Designing a minibinder against pyridoxal 4-dehydrogenase

The target was bacterial pyridoxal 4-dehydrogenase: MKKLVLGRTGLEVSPIAIGGAAFAYVHRSKKWDPMSDEGKQVVHATLHRALDLGINYVDTAPAYGNGYSETLVGEVMKTRRSECVLASKVWYELDHAGVIDSFHQILERLQTDHIDIMQIHGRMYTPQEVQHILHGGPLDALLELRASGKIGHIGITTEEPWTVIPFLQHEAIEVYQIAYNFIYQAAARHFLIEAAKVDAGVVSMRTMTSGILQREMSLLAPASASIPDLYEVALKFVLSDSRVHAGIVEMRWPQEVEDNVRLLNDWHPPVDFATLPRLTFEVYKAEDAE

The starting binder was: DDDFDDDDDDDDDDDDDDDDDSDEMKELKKELRKVFTKMVNLFIKILKGKASEEEFKKFYQLNRKFRKLLKKYKKLRKALRLLRRRR

All structures and outcomes here come from computational predictions of the binding interface, not from measurements.

The first variant changed phenylalanine 66 to tryptophan in the binder's second helix, and it was a poorer predicted binder. Both rings lay against target Ile183, but the tryptophan also reached target Glu216. Its extra bulk may have fitted awkwardly, and the starting design remained the running best.

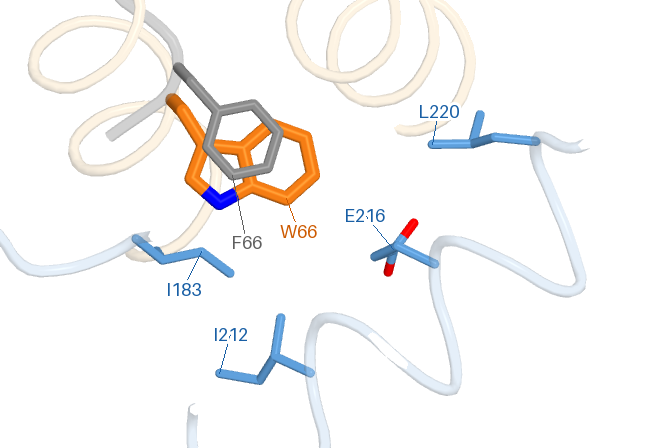
Phenylalanine 66 (gray, old) to tryptophan (orange, new), with target Ile183, Ile212, Glu216 and Leu220 in blue. In every panel, a dashed line is a polar contact in that particular model; the text counts only contacts that most of the models share.

Changing threonine 37 to methionine in the first helix made no appreciable predicted difference and was not kept. The threonine only grazed target Pro222, and the methionine only grazed target Ser226, suggesting a peripheral position.

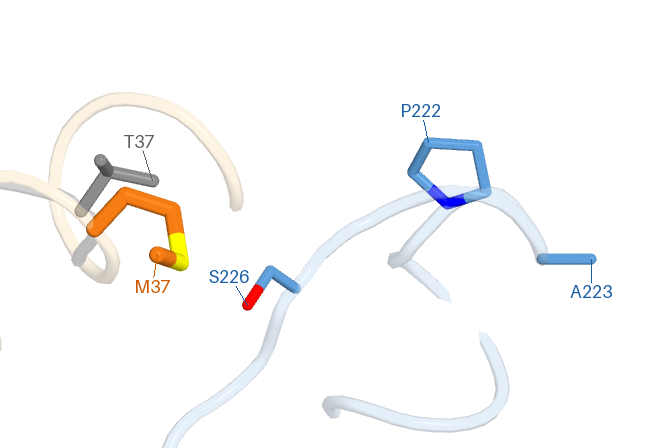
Threonine 37 to methionine, with target Pro222, Ala223 and Ser226.

Methionine 39 to isoleucine, in the same helix, was expected to hurt and was dropped. Either residue rested on target Phe182, but binder Val40 lost its contact with that ring, and binder Asn63 traded a hydrogen bond to the target's Ile183 backbone for one to Gln185. Perhaps the branched side chain disturbed neighbors that flexible methionine accommodated.

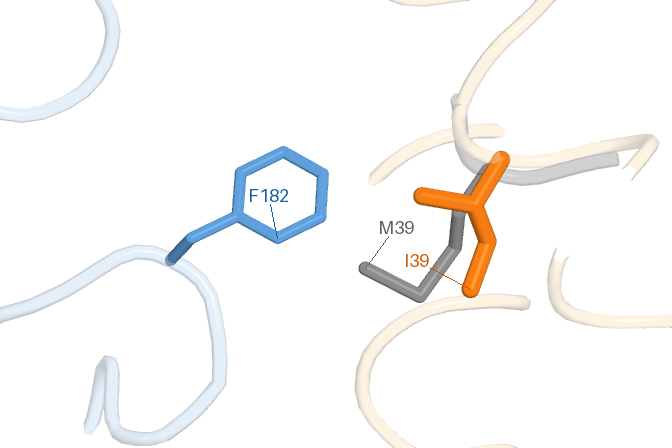
Methionine 39 to isoleucine, with target Phe182.

Phenylalanine 36 to tyrosine with phenylalanine 43 to glutamine had a strongly negative predicted effect. In the running best, these first-helix rings covered hydrophobic target residues: Leu213 and Leu230 for position 36, and Phe182, Val233, Phe237 and Phe273 for position 43. The variant could not be placed reliably on the target. Added polarity was a plausible cause, though neither change could be blamed alone.

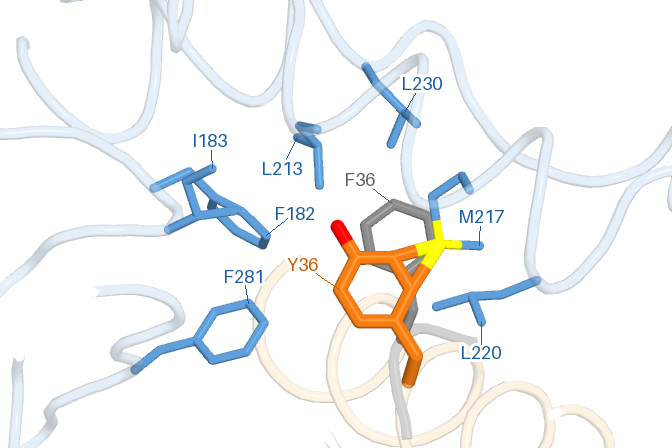
Phenylalanine 36 to tyrosine, with target residues including Leu213, Met217 and Leu230.

Three second-helix changes, glutamine 61 to asparagine, asparagine 63 to aspartate and arginine 81 to histidine, gave a much poorer predicted binder and were discarded. Positions 61 and 81 had little or no target contact before or after. Binder Asn63 had hydrogen-bonded to the backbone of target Phe182 and Ile183, whereas the aspartate bonded to target Gln185 and Tyr284 in a shifted pose. Aspartate cannot donate hydrogen bonds as an amide does, which may have contributed.

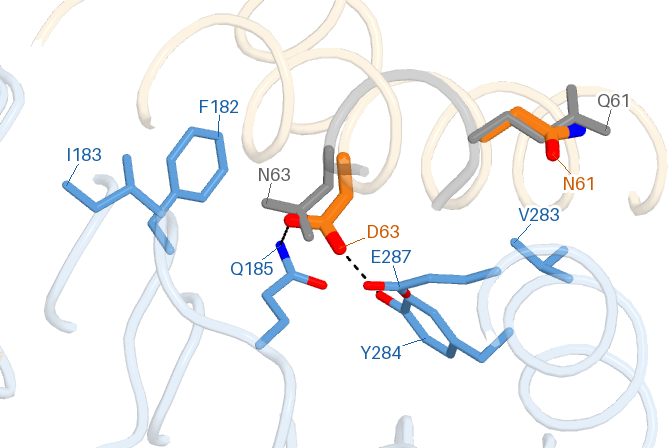
Asparagine 63 to aspartate and glutamine 61 to asparagine, with target Phe182, Ile183, Gln185, Val283 and Tyr284.

Lysine 74 to arginine, further along the second helix, was expected to help and became the running best. The lysine had only brushed target Ile212. With the binder repositioned, the arginine formed a salt bridge to target Glu216, which apparently outweighed its closeness to the target's positively charged Arg215.

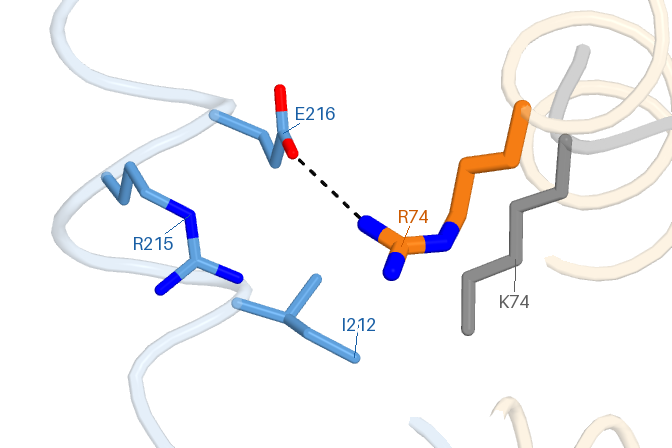
Lysine 74 to arginine, with target Ile212, Arg215 and Glu216.

On that background, phenylalanine 36 to tyrosine with tyrosine 73 to arginine was expected to hurt badly and was rejected. The pose moved, and position 36 kept target Leu213 but exchanged Met217 and Leu230 for Ile227. Binder Arg73 gained a salt bridge to target Glu216, which the old tyrosine had hardly reached. Both variants carrying Tyr36 thus fared badly, suggesting that a hydroxyl suited this greasy patch poorly, although neither isolated it.

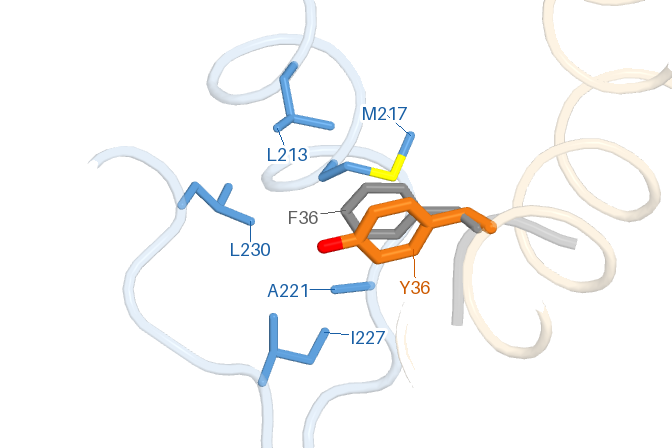
Phenylalanine 36 to tyrosine, with target Leu213, Met217, Ile227 and Leu230.

For arginine 64 to alanine, in the second helix, the predicted effect was negative, so the arginine stayed. It had lain against target Tyr284 and formed salt bridges with target Glu287 and Asp288. Alanine scarcely reached Glu287, and losing that charge pairing probably explained the result.

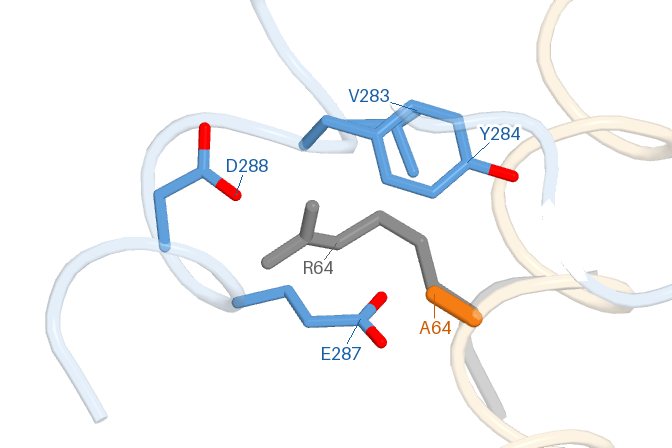
Arginine 64 to alanine, with target Val283, Tyr284, Glu287 and Asp288.

Combining phenylalanine 43 to tyrosine, phenylalanine 66 to isoleucine and arginine 67 to phenylalanine produced a poorer predicted binder, and the running best stood. In a shifted pose, binder Tyr43 kept the old ring's partners and added hydrogen bonds to the backbone of target Val233 and Phe237. However, position 66 lost target Ile183 and Met217, while position 67 lost Ile183 and kept only Tyr284. The lost packing may have outweighed the new bonds.

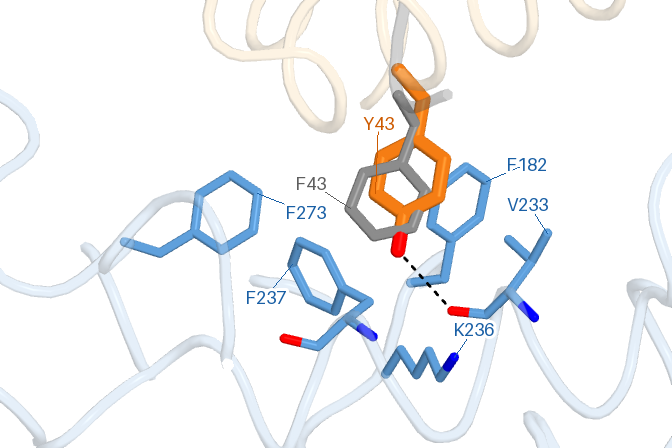
Phenylalanine 43 to tyrosine, with target Phe182, Val233, Phe237 and Phe273.

Valine 40 to leucine, leucine 47 to glutamine and tyrosine 60 to phenylalanine together had a positive predicted effect, and all were carried forward. In the first helix, position 40 kept target Pro228 and exchanged Phe182 for Val233, while position 47 replaced packing against target Lys236 with hydrogen bonds to Ser240 and Trp267. In the second helix, position 60 kept target Val283 and traded Thr280 for Phe273. Each new side chain seemed well matched to its partners, but their contributions could not be separated.

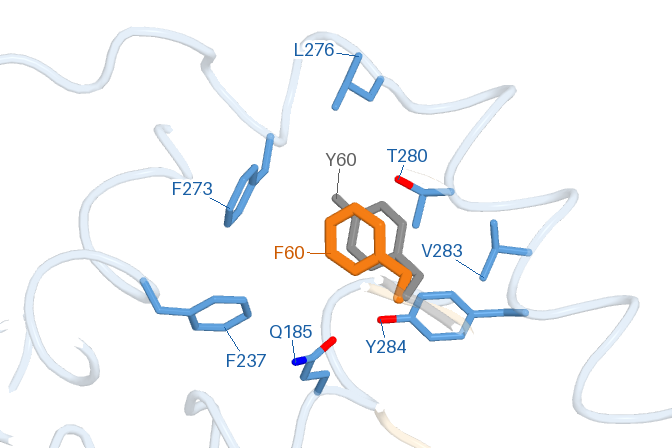
Tyrosine 60 to phenylalanine, with target residues including Phe237, Phe273, Thr280 and Val283.

Arginine 33 to tryptophan with phenylalanine 56 to valine made a better predicted binder, which became the running best. In the first helix, the arginine had contacted target Leu220 and bonded to its backbone, whereas the tryptophan spread across target Met217, Leu220, Ala221, Pro222, Ala225 and Ile227. In the second, the valine only skimmed target Val271, Leu276 and Leu279, where the phenylalanine had sat snugly. The binder also shifted, bringing its Phe60 onto target Phe237. Either the wider nonpolar coverage or the new seating could have supplied the gain.

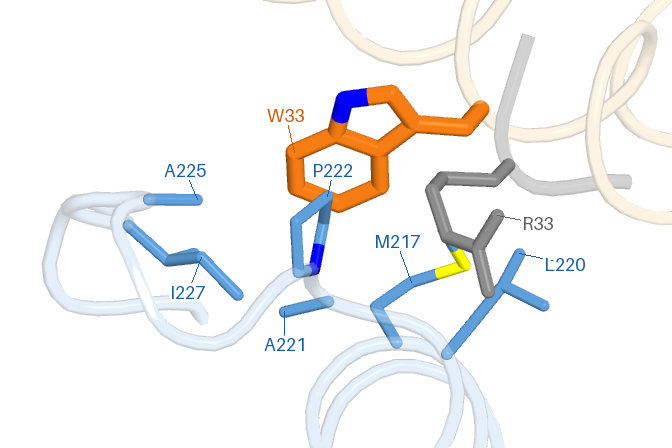
Arginine 33 to tryptophan, with target Met217, Leu220, Ala221, Pro222, Ala225 and Ile227.

Aspartate 2 to serine, in the binder's acidic N-terminal loop, was predicted to be neutral and was not adopted. Hydrogen bonds to target Tyr25 and Arg123 gave way to glancing contacts with Glu159 and Arg206. Binder Phe4 picked up target Tyr25, possibly compensating.

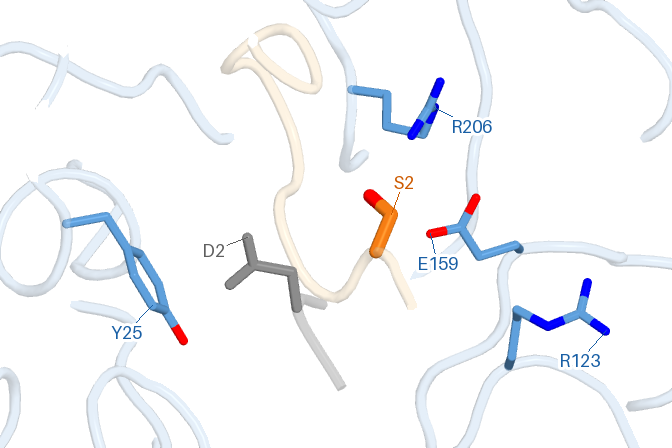
Aspartate 2 to serine, with target Tyr25, Arg123, Glu159 and Arg206.

Tryptophan 33 to leucine with arginine 64 to alanine left the prediction about level, and neither was kept. The leucine retained only target Ala221, and the alanine gave up packing against target Val283, Ala286 and Glu287 and a salt bridge to Glu290. Binder Asp14 gained a salt bridge to target Arg215, but the contacts did not clearly explain why the losses cost so little.

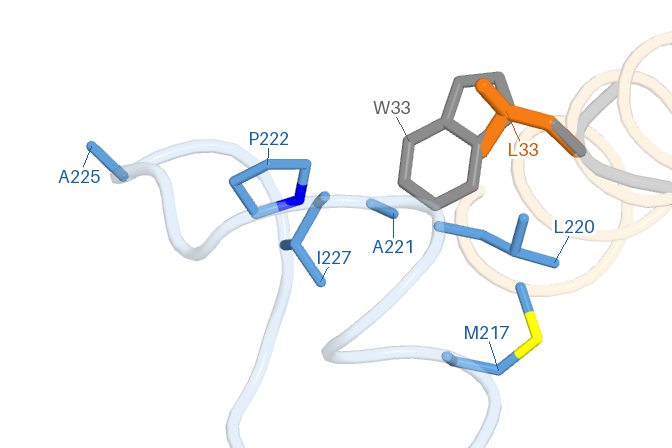
Tryptophan 33 to leucine, with target residues including Met217, Ala221 and Ile227.

Arginine 64 to alanine alone, now on the updated running best, had essentially no predicted effect, and the arginine was retained. The salt bridge to target Glu290 and the nearby packing disappeared again. This change had been expected to hurt when the arginine paired with target Glu287 and Asp288, so its value seemed to depend on the pose. The result also implied that leucine had served about as well as tryptophan at position 33.

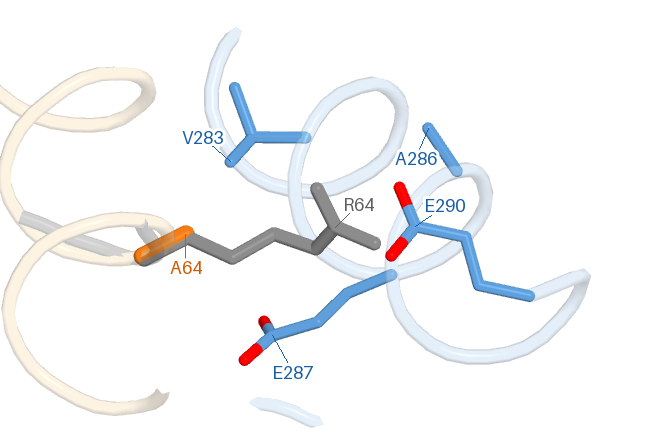
Arginine 64 to alanine, with target Val283, Ala286, Glu287 and Glu290.

Glycine 49 to proline, arginine 64 to phenylalanine and arginine 67 to glutamate were together expected to hurt and were set aside. Position 49, in the loop between the helices, remained in faint contact with target Pro270. Binder Phe64 lay against target Tyr284 and Glu287, without the bridge to Glu290. Position 67 kept target Ile183 but lost Gln185 and a salt bridge to Glu287. Reversing a charge beside this acidic stretch was a plausible cause, though it was not tested alone.

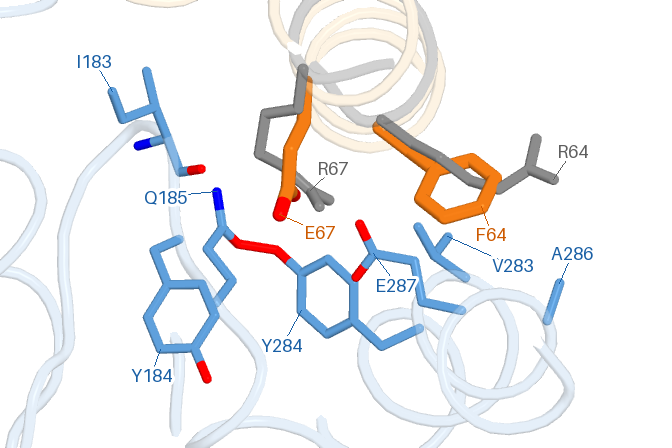
Arginine 64 to phenylalanine and arginine 67 to glutamate, with target residues including Ile183, Gln185, Tyr284 and Glu287.

The best design overall carried Trp33, Leu40, Gln47, Val56, Phe60 and Arg74. It was a far better predicted binder than the start, with a confidently modelled interface.

Its sequence was: DDDFDDDDDDDDDDDDDDDDDSDEMKELKKELWKVFTKMLNLFIKIQKGKASEEEVKKFFQLNRKFRKLLKKYRKLRKALRLLRRRR

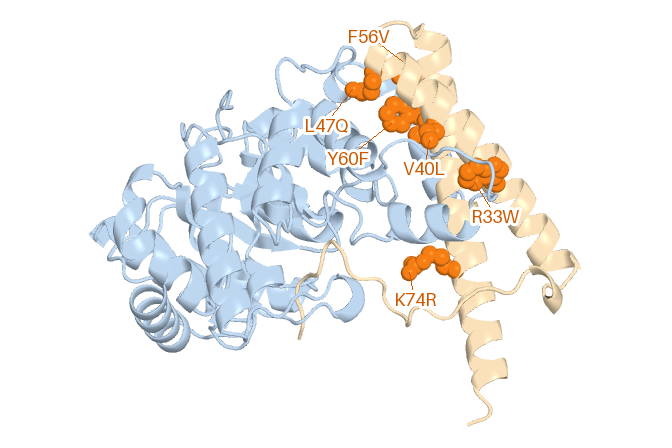
The final complex, with the target pale blue, the binder pale orange and the side chains that differ from the start as orange spheres.

Against this target, the predictions favored a broad hydrophobic face across both binder helices. Tryptophan or leucine at 33, together with Phe36 and Leu40, covered the target's nonpolar surface from Met217 to Val233. Binder Met39, Phe43, Phe59 and Phe60 met the target's aromatic cluster of Phe182, Phe237 and Phe273, while binder Phe66 lay on target Leu213 and Met217. Position 56 did not need a large ring.

Around that face, the predictions favored polar side chains with specific target partners: an amide at 63 for the Phe182 backbone, glutamine at 47 for Ser240 and Trp267, and arginines at 67 and 74 for Glu287 and Glu216. Of these, only Arg74 was tested alone. Binder positions 2 and 37 tolerated the changes tried, as position 64 did alanine in the final pose. The predictions argued against isoleucine at 39 and tryptophan at 66 and, less certainly because they came with other changes, against tyrosine at 36, glutamine at 43, isoleucine at 66 and acidic side chains at 63 or 67.